A nanobody against a blue copper protein: design review

The starting design was a 123-residue nanobody (VHH) directed at a blue (type 1) copper domain-containing protein from Nitrososphaerota. It sat on a largely nonpolar patch of loops and strands, which it reached with all three CDRs and part of its framework. All structures and binding effects described here were computed, and none was measured.

Target sequence: MEEAPMEEAPMEEAPMEPETVEVSIPKGTSTPGCEANEKCFIPSTVTTSVGSTVIWTNDDSAAHTVTSGTAVNGPDGVFDSSILMSGKTFEHTFDEAGSYDYFCVVHPWMTGKVIVV

Starting nanobody: QVQLVESGGGLVQAGGSLRLSCAASGATSTLLIVTWFRQAPGKEREFVAAVWWKTGVTTYLPSVKGRFTISRDNAKNTVYLQMSSLKPEDTAVYYCGGFGRLGESSPREKMYWGQGTQVTVSS

Structure prediction before any mutation:
Amino acid sequence: MEEAPMEEAPMEEAPMEPETVEVSIPKGTSTPGCEANEKCFIPSTVTTSVGSTVIWTNDDSAAHTVTSGTAVNGPDGVFDSSILMSGKTFEHTFDEAGSYDYFCVVHPWMTGKVIVV
Amino acid sequence: QVQLVESGGGLVQAGGSLRLSCAASGATSTLLIVTWFRQAPGKEREFVAAVWWKTGVTTYLPSVKGRFTISRDNAKNTVYLQMSSLKPEDTAVYYCGGFGRLGESSPREKMYWGQGTQVTVSS
Repeated sequence: MEEAPMEEAPMEEAPMEPETVEVSIPKGTSTPGCEANEKCFIPSTVTTSVGSTVIWTNDDSAAHTVTSGTAVNGPDGVFDSSILMSGKTFEHTFDEAGSYDYFCVVHPWMTGKVIVV
Repeated sequence: QVQLVESGGGLVQAGGSLRLSCAASGATSTLLIVTWFRQAPGKEREFVAAVWWKTGVTTYLPSVKGRFTISRDNAKNTVYLQMSSLKPEDTAVYYCGGFGRLGESSPREKMYWGQGTQVTVSS
């Protein structure tokens, strides 16, 4: 269990190796409300290592997208699932460190973030 | 608050064209994205196209890309959906949706909906 947020402690955790991280789009997210508690994507913030793959599963009945960028600025072109139907998955492998905001174009209140270190 | 009113629907033969309009009024400065959705009988509401209010960036449902064009007229606070090469499967009630903040200082967002305009494409 990740216990602490980033505290600037030198290498307090083991060196990170590439991993596969799963994110769910849960049922009921096509109606506003999930954003109040950052539960539109679960987990809403993923911290992982360079080379890791994140897999999103649409566990809702409505179609969604996983689109890098923000609702304010629009898609930024780093990744985009396009229309992701119920039960389908989308994967992206992060080869560069950085902070990657993403959202659902269909339901723009749905936001998430991947932090790659 | 924002109000959205659709117009321009009607009956058209396959292969024909229609232009839908979505007129926005009220606190339109709070809008971020204007989106066209459609709903055929017995089906869930389906995303068609979106335009970003300030930048004009657009995105489309793949099955309509190349046939439909969404655009915004900043001076008229109106978003258009130009539909060409219409097919019977495009038959639906078309809704304009607006995503924005509840107020200029509010952290909360809201979807605003119009009442819909019927598009019927006959074979």

Residues are numbered sequentially along each chain, without an antibody numbering scheme. In CDR1, L32 lay against target V72, and I33 against target A71 and P108. In CDR2, W52 hydrogen-bonded to the backbone of target A71 and spread over G74, P75, F103 and V105, while binder V57 and T59 met target P75 and V105, respectively. Framework F47 covered target I83, V105 and V106. In CDR3, F99 rested on target P108 and W109, and binder M111 leaned on the same tryptophan. Each step made substitutions in the parent, meaning the best design up to that point.

Step 1. V57I/F99M changed the binder's valine on target P75 and its phenylalanine on target P108 and W109. Computed binding went down sharply from the starting design, which stayed the parent. The variant could not be placed reliably on the target. Methionine may have been a poor stand-in for a flat ring, but the effects of the two substitutions could not be separated.

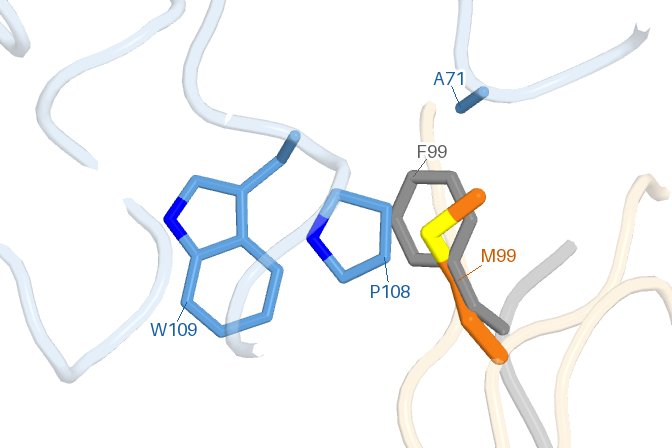
Binder F99M beside target A71, P108 and W109, with the old side chain in gray, the new one in orange and target residues in blue. The close-ups each come from a single predicted structure, whose polar contacts are dashed; a bond that most other predictions lack is treated as absent in the text.

Step 2. I33V/F99L altered two binder residues that shared target P108, with the isoleucine also reaching A71 and the phenylalanine W109. The pair was predicted to bind far more weakly and was dropped. No dependable binding geometry emerged, so keeping both side chains hydrophobic was apparently not enough.

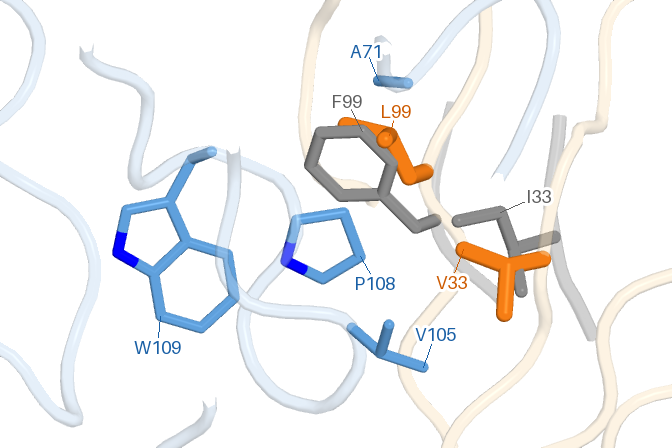
Binder I33V/F99L with target A71, V105, P108 and W109.

Step 3. L32Y/V34I replaced the CDR1 leucine on target V72 and a nearby valine that had no consistent target contact. This variant was predicted to bind much more tightly and became the parent. Binder Y32 reached target A71 as well as V72, and binder F99 also gained contact with A71, while binder I34 stayed out of the interface. The broader tyrosine ring probably covered the target loop more fully, although an indirect contribution from V34I could not be excluded.

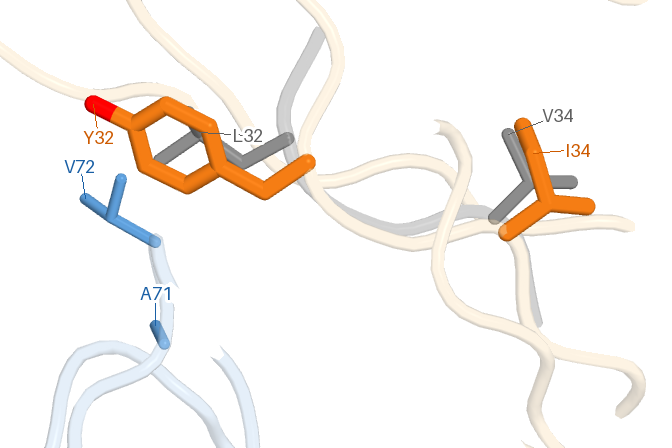
Binder L32Y/V34I with target A71 and V72.

Step 4. Y32F/F99L removed the hydroxyl from the ring on target A71 and V72, and put leucine in place of the ring on target A71, P108 and W109. The combination was predicted to be strongly deleterious, and the parent stood. With no trustworthy model of the complex, it said little about the hydroxyl itself.

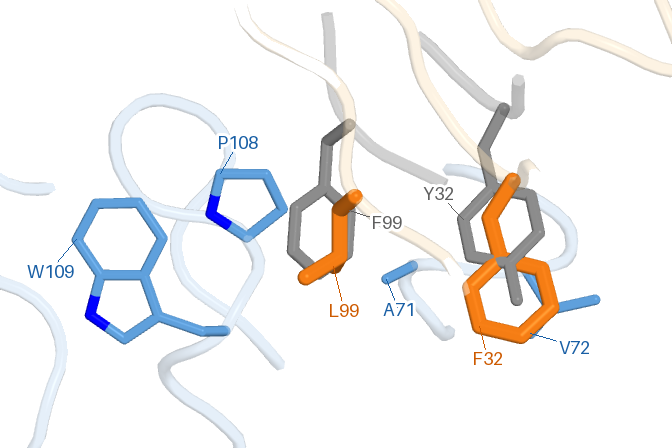
Binder Y32F/F99L with target A71, V72, P108 and W109.

Step 5. Y32H/W52D exchanged the tyrosine on target A71 and V72, along with the tryptophan that bonded to the A71 backbone and covered target G74, P75, F103 and V105. Computed binding fell steeply, and the pair was discarded. Its position on the target was uncertain. A short, charged aspartate would be expected to suit that nonpolar surface poorly, though it was not tested alone.

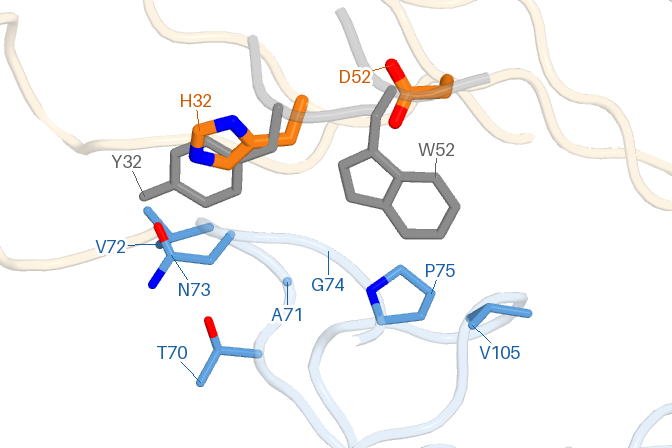
Binder Y32H/W52D with target T70 through P75 and V105.

Step 6. Y32V/W52M put nonaromatic, hydrophobic side chains at the same two binder positions, over the target stretch from A71 to P75 and nearby F103 and V105. The variant was predicted to bind far worse than the parent and was set aside. It found no convincing placement, which suggested that ring shape, the tryptophan's hydrogen bond or both mattered beyond hydrophobicity.

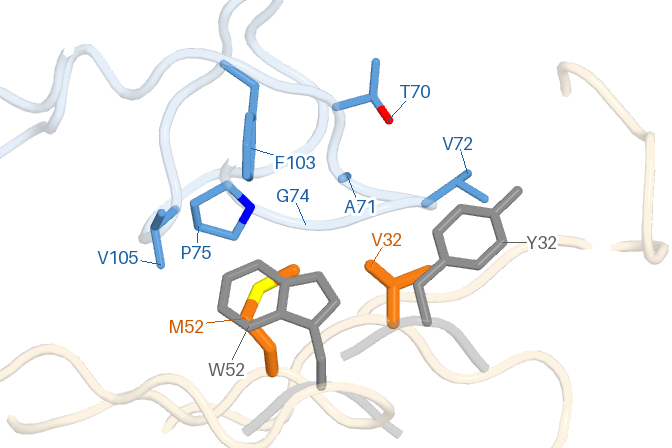
Binder Y32V/W52M with target residues including A71, V72, P75, F103 and V105.

Step 7. F99L alone replaced the binder ring lying against target A71, P108 and W109. It was predicted to weaken binding greatly and was not kept. No reliable complex was obtained. Proline and tryptophan both pair well with an aromatic ring, which branched leucine cannot offer. This substitution could by itself have accounted for the losses in steps 2 and 4.

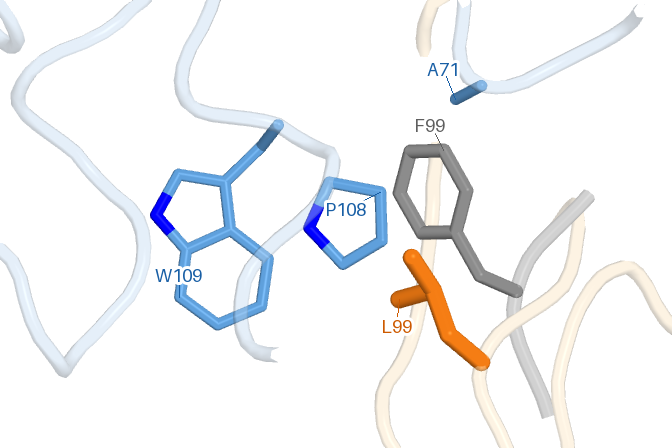
Binder F99L with target A71, P108 and W109.

Step 8. I33R/W52H changed the isoleucine on target A71 and P108 and the tryptophan spanning target A71, G74, P75, F103 and V105. Computed binding went far down, leaving the parent in place. The new contacts could not be assigned with confidence. Arginine may have brought too much bulk and charge, or histidine may have covered too little of the tryptophan's site.

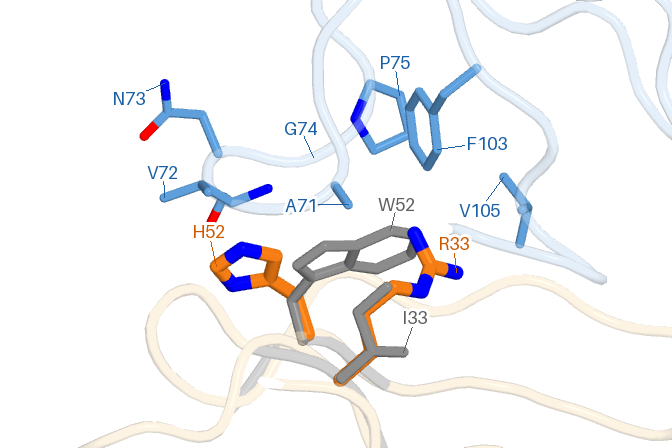
Binder I33R/W52H, overlaid on the parent's pose, with target A71 through P75, F103 and V105.

Step 9. W52I changed only the tryptophan, with its hydrogen bond to target A71 and its contacts on G74, P75, F103 and V105. The variant was predicted to bind much more weakly and was rejected. Binder I52 still met target G74 and P75 but lost the hydrogen bond and the contacts with F103 and V105. Binder F47 also lost target V105. The indole thus seemed to supply both reach and a hydrogen-bond donor, and perhaps helped to seat the framework.

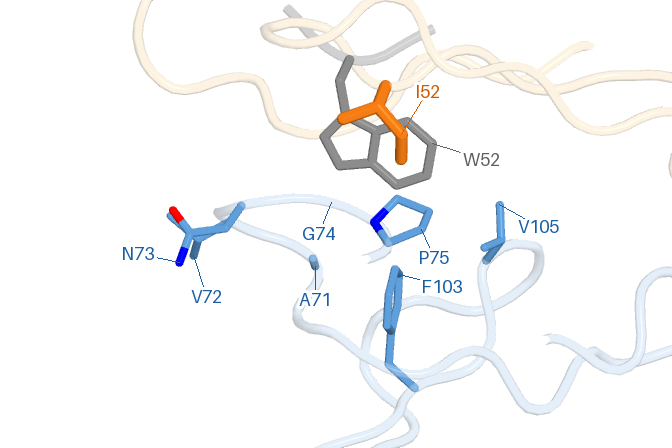
Binder W52I with target A71 through P75, F103 and V105.

Step 10. F99S put a small polar residue where the binder's phenylalanine met target A71, P108 and W109. A large drop in computed binding followed, and the phenylalanine was retained. The variant had no well-defined bound position, plausibly because serine left those nonpolar surfaces uncovered.

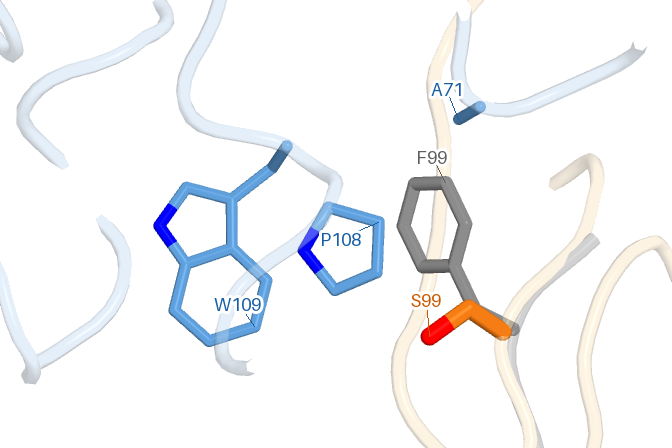
Binder F99S with target A71, P108 and W109.

Step 11. F99R offered the same target residues, A71, P108 and W109, a long cationic side chain. It was predicted to be highly deleterious and went no further. Arginine can stack on tryptophan, but no credible complex supported that here. Its charge and flexibility probably suited the site less well than a rigid aromatic ring.

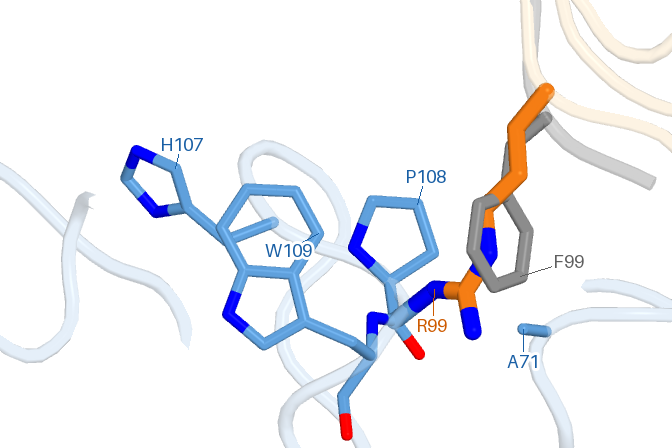
Binder F99R with target A71, H107, P108 and W109.

Step 12. T59S removed a methyl group from a CDR2 residue that, in this parent, only grazed target V105. The substitution was predicted to be neutral and was not adopted. Serine made similarly faint contact, so the methyl group appeared to contribute little.

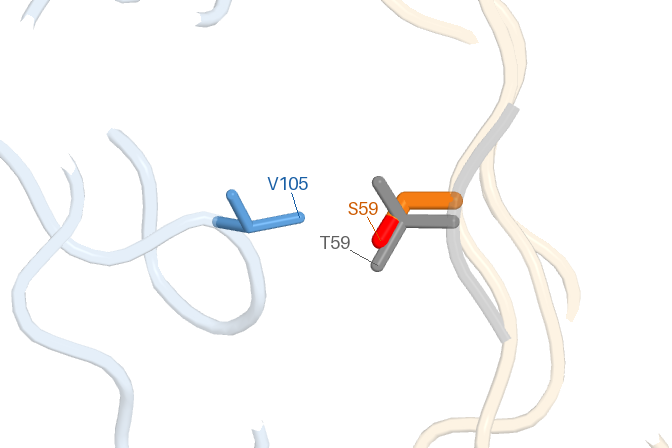
Binder T59S with target V105.

Step 13. I33L/F99M reshaped the side chain on target A71 and P108 and replaced the ring on target A71, P108 and W109. The pair was predicted to bind much worse, and the parent was unchanged. How it would sit remained unresolved. The result matched the other losses of the ring at binder position 99, though I33L may have contributed.

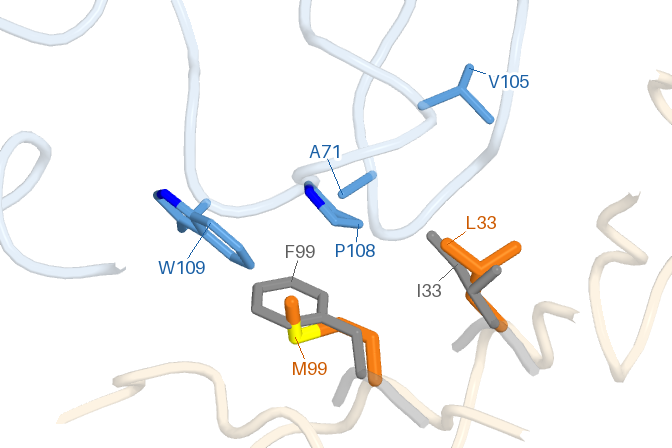
Binder I33L/F99M with target A71, V105, P108 and W109.

Step 14. I33S exchanged the CDR1 isoleucine on target A71 and P108 for a small polar residue. Computed binding went up, and this variant became the parent, carrying L32Y/V34I with it. Binder S33 made no lasting target contact, but binder T55 in CDR2 now lay against target N73 and hydrogen-bonded to its backbone. Removing bulk may have let CDR2 settle closer, more than repaying the lost contacts.

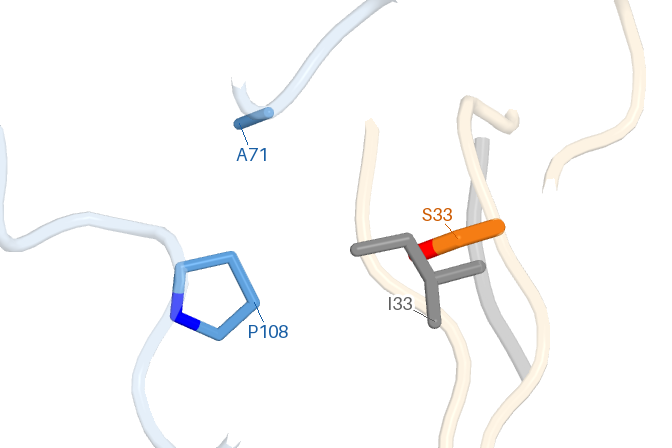
Binder I33S with target A71 and P108.

Step 15. K54R swapped one positive side chain for another at a CDR2 position in marginal contact with target N73. Computed binding was essentially unchanged, so the lysine stayed. Arginine brushed target V72 and N73, probably too lightly to matter.

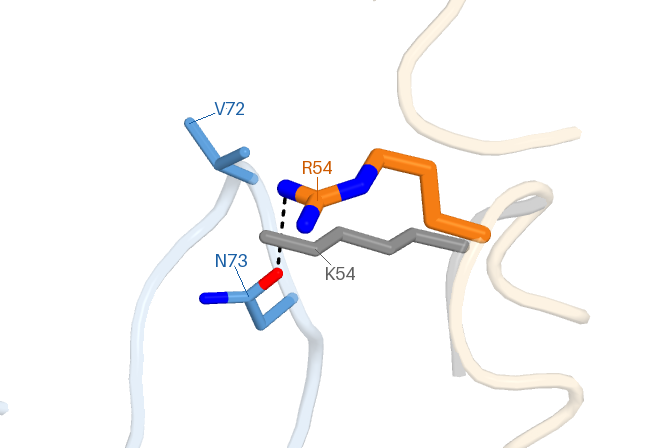
Binder K54R with target V72 and N73.

Step 16. Y32G removed the binder side chain covering target A71 and V72. This was predicted to weaken binding severely and was not carried forward. Glycine kept only a slight contact with target V72. Lost coverage was the likely cause, perhaps compounded by a more flexible CDR1.

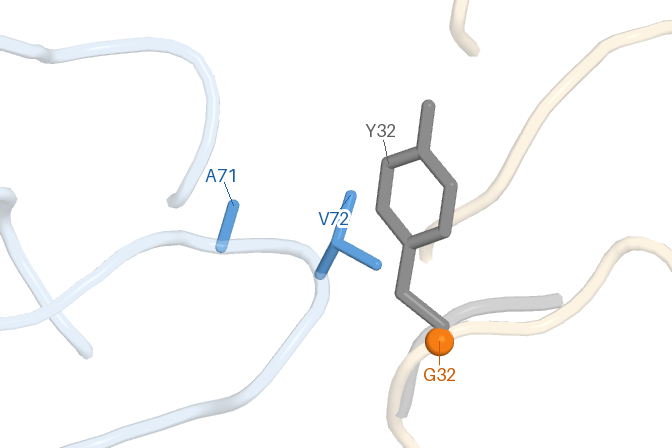
Binder Y32G with target A71 and V72.

Step 17. Y32H/F99Y put different rings in place of the tyrosine on target A71 and V72 and the phenylalanine on target A71, P108 and W109. The variant was predicted to bind about as well as the parent, which was retained. Binder H32 met only target V72, while binder Y99 preserved all of the phenylalanine's contacts. Both positions seemed to tolerate another aromatic residue, although opposing effects could have cancelled.

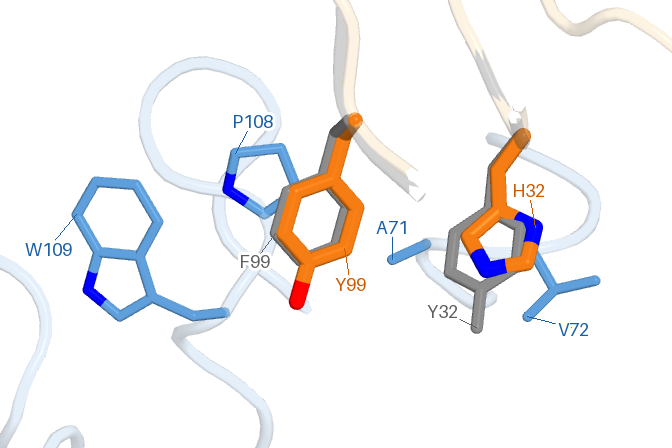
Binder Y32H/F99Y with target A71, V72, P108 and W109.

The best design overall came from step 14 and carried L32Y/I33S/V34I. It was predicted to bind far better than the starting nanobody, and its interface was modelled with confidence. Besides the gains already described, it showed binder W52 touching target N73, framework F37 on target V106, and framework L61 on target I83.

Final nanobody: QVQLVESGGGLVQAGGSLRLSCAASGATSTLYSITWFRQAPGKEREFVAAVWWKTGVTTYLPSVKGRFTISRDNAKNTVYLQMSSLKPEDTAVYYCGGFGRLGESSPREKMYWGQGTQVTVSS

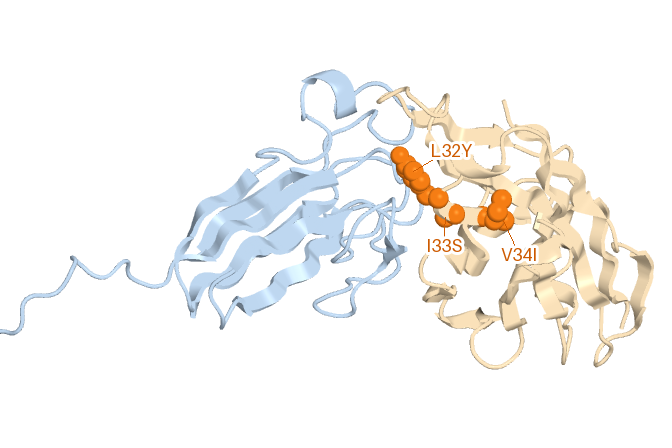
The final complex, with the target in pale blue, the binder in pale orange and the side chains that differ from the start as orange spheres.

For this target, the predictions favored aromatic side chains at three binder positions. Position 52 called for tryptophan, bonded to the backbone of target A71 and extending across P75 to F103 and V105. Position 99 called for a ring against target P108 and W109, either phenylalanine or, on the evidence of one paired substitution, tyrosine. At position 32, tyrosine, introduced together with V34I, covered target A71 and V72, and histidine was tolerated alongside F99Y. Binder F47 and M111 added nonpolar contacts but were never varied.

The predictions also favored serine over isoleucine at binder position 33, where the smaller side chain came with a hydrogen bond from binder T55 to the backbone of target N73. Conservative substitutions at binder positions 54 and 59 made little difference. The changes to avoid were replacing W52, stripping position 32 to glycine, and putting a nonaromatic residue at 99, even a hydrophobic one. Every variant containing one of these was predicted to bind far more weakly.